The surface this nanobody covered on its target, a nucleotidyltransferase domain-containing protein from Methanosarcinales, took in parts of helices, a strand and the C-terminal tail. Every structure and binding outcome described here was computed, and none was measured.

Target sequence: MPEPPAPMQDKSVKTTELEPLPKGWEVVMYLKKVIRSLEIEAYKIFIFGSRARGESTVRSDYDFLILIKEKIDFEKKREVIRAVRRRMSERLIPVDMFIISTEEFEKYRTIVGNIVYSASREGIEI

Starting nanobody: QVQLVESGGGLVQAGGSLRLSCAASRRDDSIKNVAWFRQAPGKEREFVAKITTSSGSTTYGDSVKGRFTISRDKGKNTVYLQMDSLKPEDTAVYYCAASEFDNVIDNSEFYQYWGQGTQVTVSS

Predicted structure:
Amino acid sequence: MPEPPAPMQDKSVKTTELEPLPKGWEVVMYLKKVIRSLEIEAYKIFIFGSRARGESTVRSDYDFLILIKEKIDFEKKREVIRAVRRRMSERLIPVDMFIISTEEFEKYRTIVGNIVYSASREGIEI
Amino acid sequence: QVQLVESGGGLVQAGGSLRLSCAASRRDDSIKNVAWFRQAPGKEREFVAKITTSSGSTTYGDSVKGRFTISRDKGKNTVYLQMDSLKPEDTAVYYCAASEFDNVIDNSEFYQYWGQGTQVTVSS
């Protein structure tokens, strides 16, 4: 059993007994700060996957779906995702991220097996 | 900054009732969900009930459905947990929690604000 002093409750990323792991809502707040620093206009952000379902382990990724109102080109999308992953990894937070437009969201949210379908059904809007 | 204070815990005989209160220090329109969780010694924290502040919609954990009722005082920043037909297995520390996120139900890691807890002990 890990020793949990009152301020060390979260076991979600690295299991070092000396470093506090952030709680889910702290991860969300840091993600929002990172996104603002990259000047992308997120319309909505969902967390989905095992973290949203309450089935996560300390090693589970945080899965984010970011809705933007209008498509951005592929190169810009890749740049943003890479930058977010880098900033989150500096805090030992493993992230999987998807950026889609609202048009793409509406198109894909009814297609069984699509990740957008999963996020639309189980996602926590943050 | 919102602070949550639970009250109403105590010792009760099996089959009895208790009403827990969760008072918020200030009205905070960013709070979207208020919930009760409980933790018995040696067990993991368990979801009990949630109320959505805007609609009043409620959700219950399977072990308490039909016996517990969560409600909100109109205009008073207070959420209640009415616990009826209490059983020894309901013995736990009960925590009030609040979240600013939509669609949060039973995942405690997405609740930002927590009370200190109130002990409920159900004797057989």
């Amino acid at each position: 059993m890990p020793e949990p002093p009152a301020p060390m409750q979260d076991k979600s990323v690295k299991t070092t007994e000396l470093e506090p792991l952030p709680k889910g809502w702290e991860v969300v707040m840091y993600l929002k700060k990172v996104i603002r620093s990259l000047e992308i206009e997120a319309y909505k952000i969902f967390i989905f996957g095992s973290r949203a379902r309450g089935e996560s382990t300390v090693r589970s990724d945080y899965d984010f779906l970011i809705l933007i109102k209008e498509k951005i080109d592929f190169e810009k999308k890749r740049e943003v995702i890479r930058a977010v992953r880098r900033r989150m990894s500096e805090r030992l937070i493993p992230v999987d991220m998807f950026i889609i437009s609202t048009e793409e969201f509406e198109k894909y949210r009814t297609i069984v097996g699509n990740i957008v379908y999963s996020a639309s059904r189980e996602g926590i809007e943050i | 900054q919102v602070q949550l204070v639970e009250s109403g815990g105590g010792l009760v005989q099996a089959g009895g009732s208790l009403r827990l209160s969760c008072a918020a220090s200030r009205r905070d329109d960013s709070i979207k969900n208020v919930a009760w969780f409980r933790q018995a010694p040696g067990k993991e924290r368990e979801f009990v009930a949630k109320i959505t502040t805007s609609s009043g919609s409620t959700t219950y954990g399977d072990s308490v459905k039909g016996r517990f009722t969560i409600s909100r005082d109109k205009g008073k920043n207070t959420v209640y947990l009415q616990m009826d037909s209490l059983k020894p297995e309901d013995t736990a520390v009960y925590y009030c929690a609040a979240s600013e996120f939509d669609n949060v139900i039973d995942n405690s890691e997405f609740y930002q604000y927590w009370g200190q807890g109130t002990q409920v002990t159900v004797s057989s």

Numbering is sequential along each chain, with no antibody scheme applied. All changes fell in the binder's CDR3, which made the starting contacts. Its Phe101 lay against the target's Trp25, Val28 and Ile126, Glu109 formed a salt bridge with target Arg51, and Phe110 covered a hydrophobic patch including target Ile47 and Ile124.

The first variant changed aspartate 102 to valine, asparagine 103 to arginine and aspartate 106 to threonine. The predicted verdict was a greatly improved binder. Asp102 had sat near the like charge of target Glu125, whereas Val102 rested against that residue and paired with its backbone. Asn103 had only grazed the target, but Arg103 also paired with Glu125 and hydrogen-bonded to the backbone of target Ala119, Ser120 and Gly123. Position 106 had no steady contact before or after. The pose shifted, bringing binder Phe110 onto target Tyr62. Relief of repulsion and the new hydrogen bonds plausibly both helped, though their shares could not be separated. All three changes entered the running best.

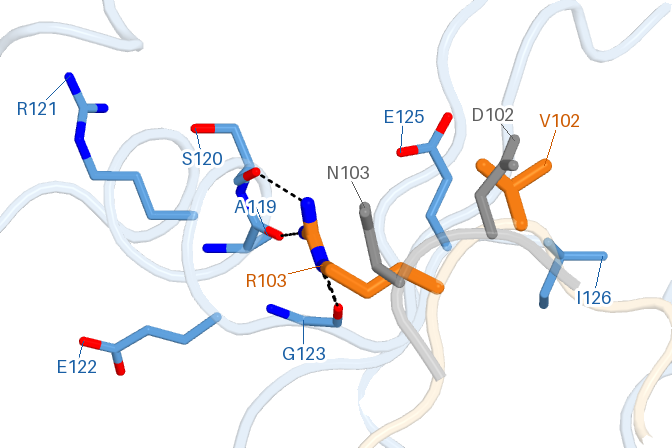
Asparagine 103 to arginine and aspartate 102 to valine beside target Ala119, Ser120, Gly123 and Glu125, with old side chains gray, new ones orange and target residues blue. Only one of the repeated predictions is pictured each time, with dashes for its possible hydrogen bonds; the description keeps to bonds found in a majority of the models.

When tyrosine 113 was changed to asparagine, predicted engagement of the target waned sharply. No reliable pose emerged. Tyr113 had made no steady target contact, so the contacts did not explain the loss.

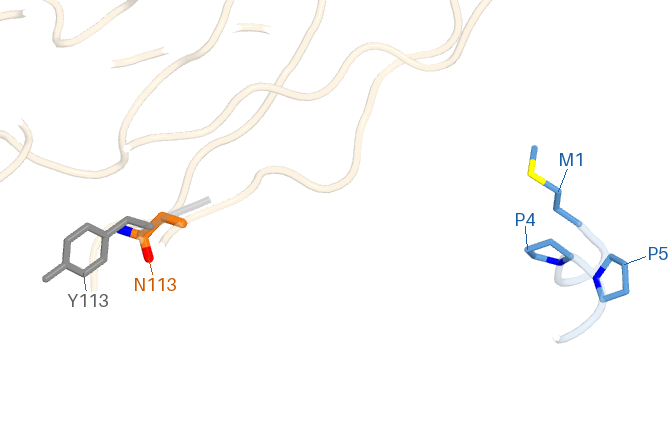
Tyrosine 113 to asparagine, with target Met1, Pro4 and Pro5.

It seemed that arginine 103 to threonine, glutamate 109 to tyrosine and phenylalanine 110 to lysine together left predicted affinity far lower. The binder could not be placed with confidence. Gone were the arginine's reach, the charge that paired with target Arg51 and the ring covering target Ile47 and Ile124, and any of these losses might have mattered.

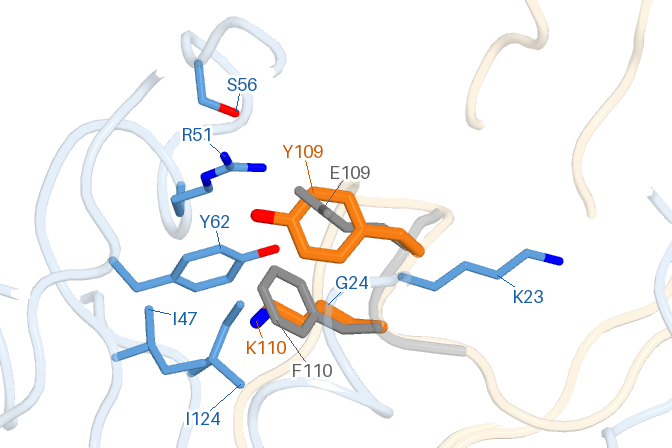
Glutamate 109 to tyrosine and phenylalanine 110 to lysine, laid onto the earlier pose near target Gly24, Ile47, Arg51 and Tyr62.

With valine 102 to glutamate, arginine 103 to leucine and glutamine 112 to proline, the binder was expected to bind much less avidly. Its position became uncertain. An acid at 102 may have revived the repulsion with target Glu125, but leucine also lacked arginine's side-chain hydrogen bond donors, and proline replaced a residue that had leaned on target Trp25.

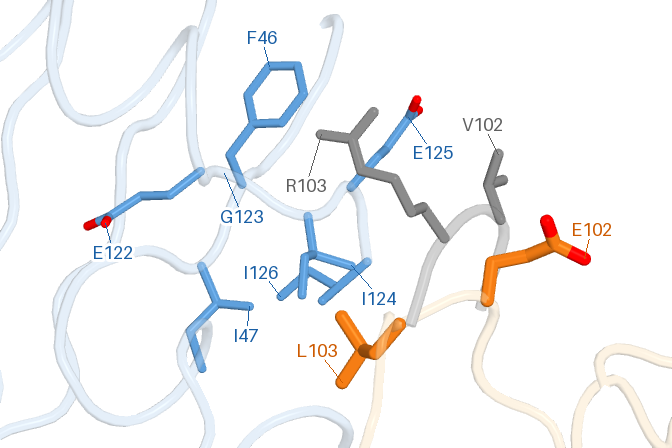
Arginine 103 to leucine and valine 102 to glutamate near target Gly123, Ile124, Glu125 and Ile126.

Following tyrosine 111 to proline, the binder was predicted to bind far less tightly. No dependable pose remained. Tyr111 had only brushed target Trp25, so a more likely cause than lost contact was proline distorting the loop next to binder Phe110.

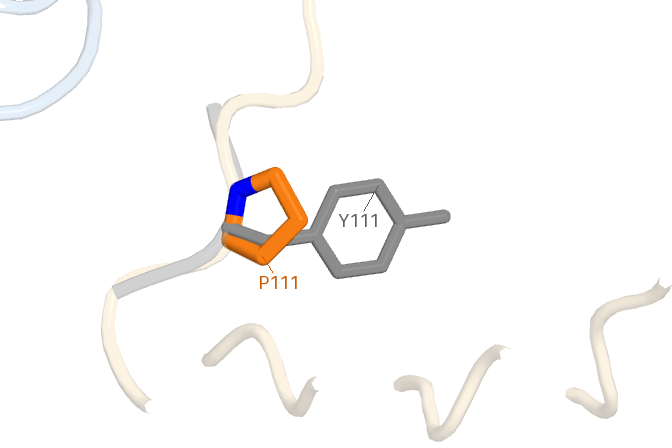
Tyrosine 111 to proline, laid onto the earlier pose, with no target residue close enough to draw.

With valine 102 to isoleucine, glutamine 112 to tyrosine and tyrosine 113 to leucine, the modelled grip was much worse. The arrangement of the complex was left in doubt. Val102 and Gln112 had touched target Glu125 and Trp25 respectively, and larger replacements may have fitted poorly, although removing Tyr113 alone had already been costly.

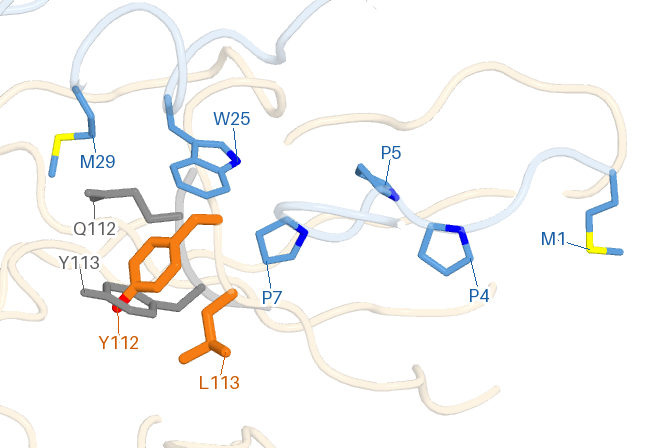
Glutamine 112 to tyrosine and tyrosine 113 to leucine near target Met1, Pro4, Trp25 and Met29.

The next variant combined valine 104 to alanine, tyrosine 111 to histidine and tyrosine 113 to phenylalanine. The computed verdict was a severely impaired binder. It had no trustworthy pose, yet the original residues had touched the target faintly at most. They may instead have supported the shape of CDR3.

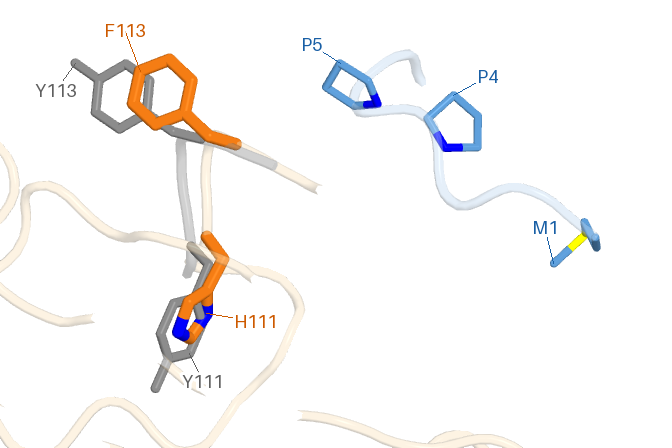
Tyrosine 111 to histidine and tyrosine 113 to phenylalanine, with target Met1, Pro4 and Pro5.

When isoleucine 105 was changed to phenylalanine, predicted engagement intensified. Ile105 had scarcely reached target Glu122, whereas the ring lay across Glu122, Gly123 and Ile124. Glycine leaves the backbone exposed, which probably suited a flat, nonpolar side chain. The pose shifted, and binder Glu109 stopped resting on target Gly24 but kept its backbone bonds there. Phe105 joined the running best.

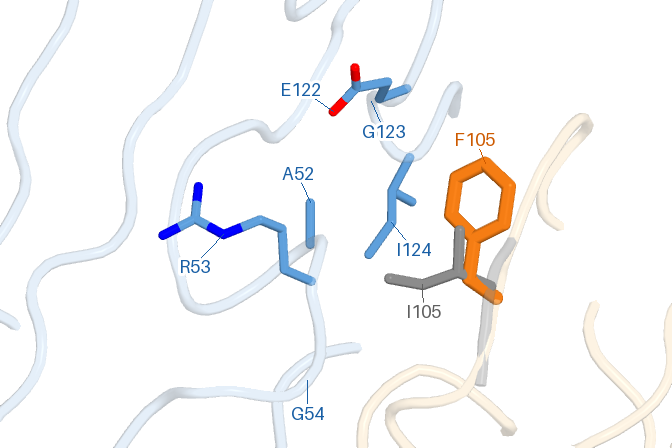
Isoleucine 105 to phenylalanine near target Glu122, Gly123 and Ile124.

Glutamate 109 to proline appeared to leave computed affinity much lower. No convincing pose was found. Glu109 had combined its salt bridge to target Arg51 with backbone hydrogen bonds to target Gly24 and Trp25. Proline has neither a charge nor a backbone NH, so it probably disrupted both kinds of contact.

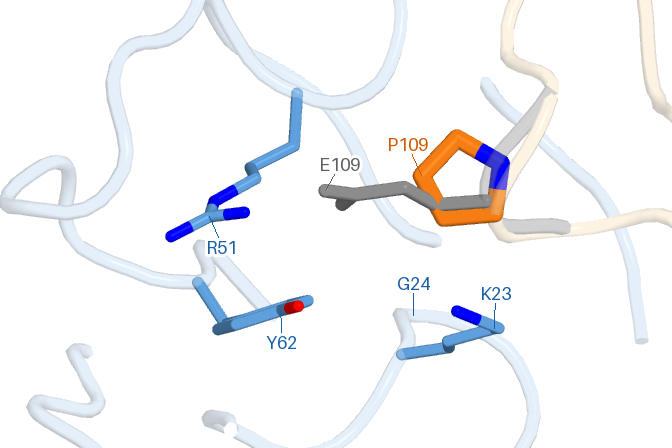
Glutamate 109 to proline, laid onto the earlier pose near target Gly24, Arg51 and Tyr62.

With arginine 103 to asparagine, the binder was expected to bind far less avidly. Its placement became unreliable. This reversion isolated Arg103 as important to the running best, presumably because asparagine was too short to span the backbone of target Ala119, Ser120 and Gly123.

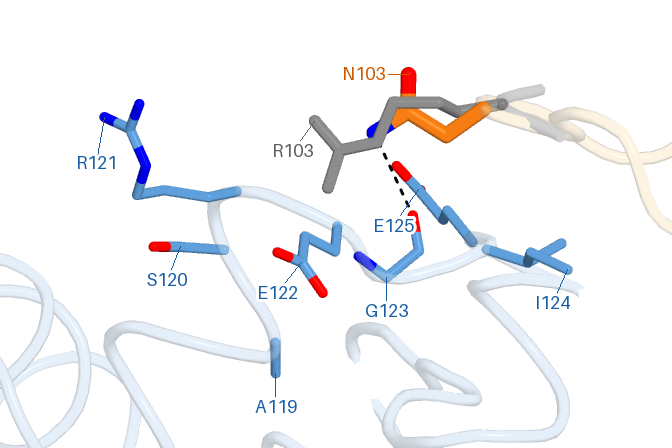
Arginine 103 to asparagine near target Ala119, Ser120, Gly123 and Glu125.

Following valine 102 to arginine, arginine 103 to asparagine and phenylalanine 105 to tryptophan, predicted binding was much less tight. Again the pose was uncertain. A positive charge at 102, where valine had met target Glu125, did not make up for losing Arg103, and the larger ring could not be judged separately.

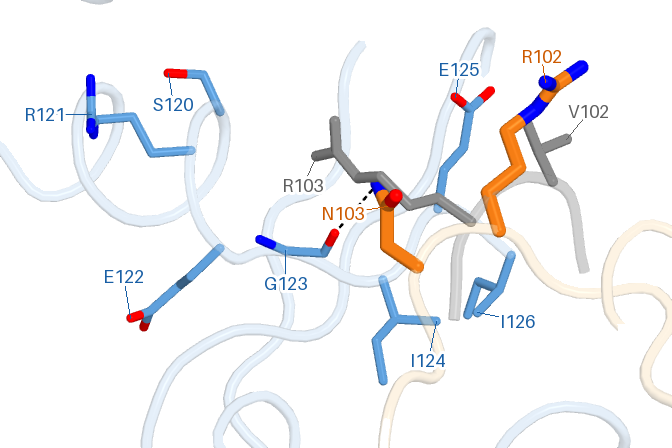
Arginine 103 to asparagine and valine 102 to arginine near target Ser120, Gly123 and Glu125.

With phenylalanine 110 to tyrosine, the binder gripped the target about the same in the prediction. The ring still covered target Gly24, Ile47 and Ile124 but left Arg51 and Tyr62, and binder Asn107 lost its hydrogen bond to the Arg51 backbone. The retained hydrophobic contacts apparently sufficed, and the running best kept Phe110.

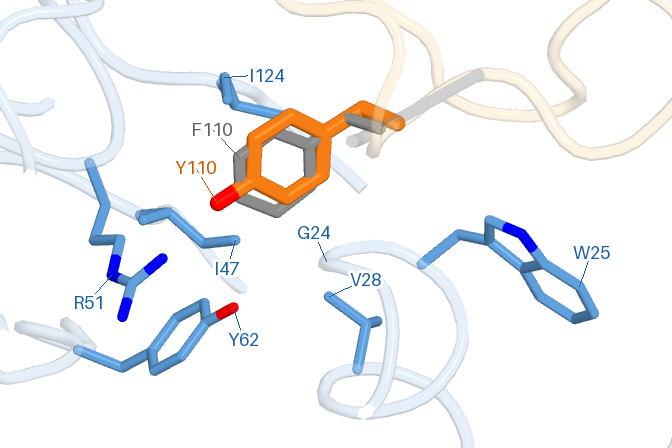
Phenylalanine 110 to tyrosine among target Gly24, Ile47, Arg51, Tyr62 and Ile124.

Another variant carried arginine 103 to asparagine, phenylalanine 105 to tyrosine and threonine 106 to aspartate. The predicted verdict was a heavily impaired binder. In a shifted pose, Asn103 kept only the hydrogen bond to target Gly123, while Tyr105 and Asp106 made no steady contact. Binder Phe101 gained target Ile124, but Val102 no longer rested on target Glu125 and Phe110 left target Tyr62. Much of the hold on the tail had loosened, with no single change clearly responsible.

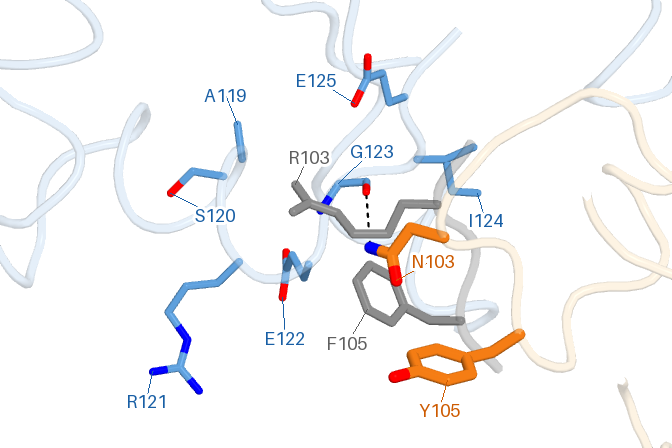
Arginine 103 to asparagine and phenylalanine 105 to tyrosine near target Ser120, Glu122, Gly123 and Glu125.

When phenylalanine 105 was changed to aspartate, modelled engagement waned. Packing across target Glu122, Gly123 and Ile124 gave way to glancing contacts with Ile124 and the stretch from Arg51 to Gly54, and binder Phe110 came off target Arg51. A small acid seemingly could not replace the ring's broad face, even with arginines nearby.

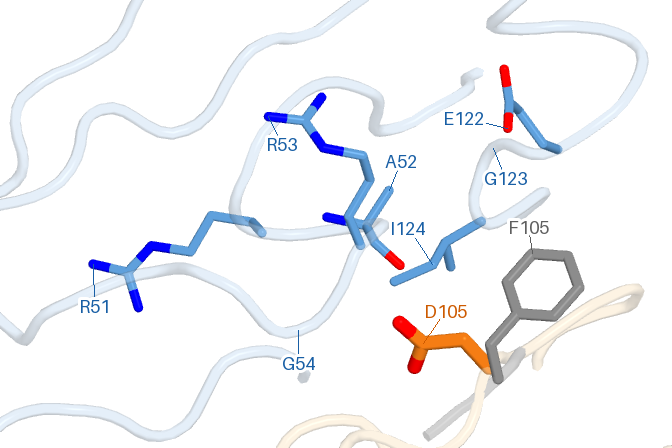
Phenylalanine 105 to aspartate near target Arg51, Arg53, Glu122 and Ile124.

Threonine 106 to leucine seemed to leave predicted affinity far lower. The complex had no credible pose. Thr106 had merely skimmed target Arg53 and Gly54, and such light contacts did not account for the result.

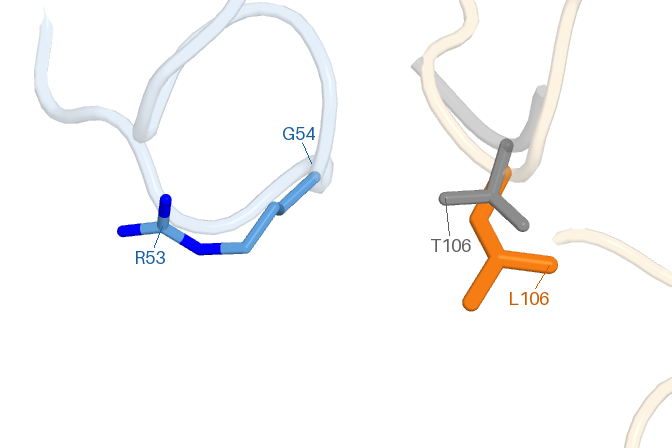
Threonine 106 to leucine near target Arg53 and Gly54.

With arginine 103 to phenylalanine, asparagine 107 to leucine and glutamate 109 to leucine, the binder was expected to bind much less avidly. It could not be reliably positioned. Nonpolar side chains replaced those that had served the backbone near the target's tail and the backbone and charge of target Arg51, probably leaving polar groups without partners.

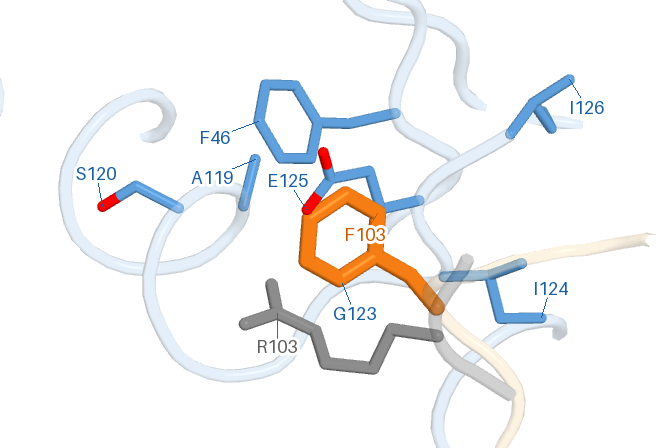
Arginine 103 to phenylalanine, laid onto the earlier pose near target Ala119, Ser120, Gly123 and Glu125.

Following phenylalanine 101 to leucine, phenylalanine 105 to tyrosine and asparagine 107 to arginine, the binder was predicted to bind far less tightly. Leu101 kept target Val28 and Ile126 but lost Trp25 and Met29. Tyr105 held only target Glu122, and Arg107 stayed on target Gly54 without the hydrogen bond to Arg51, which binder Phe110 also left. New contacts from binder Val102 to target Ile126 and from Glu109 to target Gly24 apparently did not compensate.

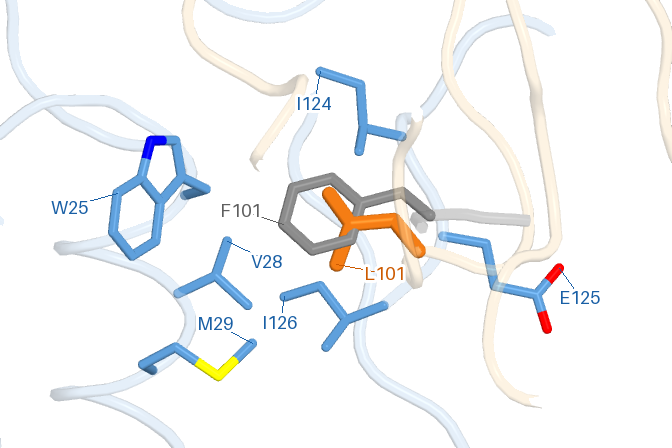
Phenylalanine 101 to leucine near target Trp25, Val28, Met29 and Ile126.

The best design overall carried Val102, Arg103, Phe105 and Thr106. It was predicted to bind far better than the start, with moderate confidence in its interface, which also included framework Trp114 against target Pro2.

Final nanobody: QVQLVESGGGLVQAGGSLRLSCAASRRDDSIKNVAWFRQAPGKEREFVAKITTSSGSTTYGDSVKGRFTISRDKGKNTVYLQMDSLKPEDTAVYYCAASEFVRVFTNSEFYQYWGQGTQVTVSS

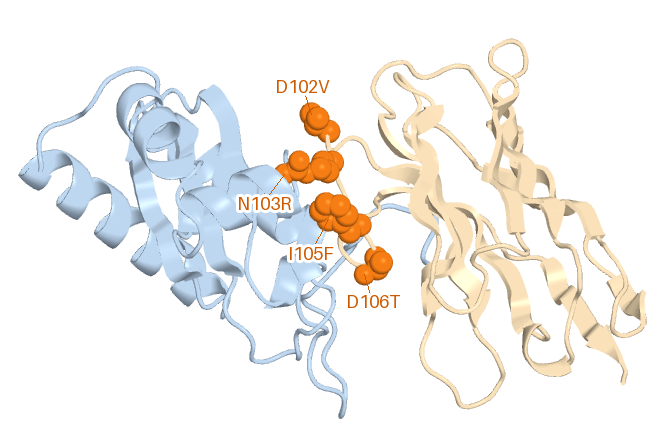
The final complex, with the target pale blue, the binder pale orange and side chains that differ from the start as orange spheres.

For this target, the predictions favored a binder that held the C-terminal tail through both hydrogen bonds and packing. The best-supported choices were arginine at binder position 103, reaching the backbone of target Ala119, Ser120 and Gly123, and phenylalanine at 105, lying across target Glu122 to Ile124. They also favored glutamate at 109 opposite target Arg51, and phenylalanine or tyrosine at 110 over target Ile47 and Ile124. Valine at 102 beside target Glu125, phenylalanine at 101 against target Trp25 and asparagine at 107 by target Arg51 fitted well, but were only tested alongside other changes.

The predictions argued against a shorter side chain at 103, aspartate at 105, leucine at 106, proline at 109 or 111 and, less certainly, an acid at 102. They also favored keeping Tyr111 and Tyr113, since every variant that replaced either fared badly despite how little they touched the target.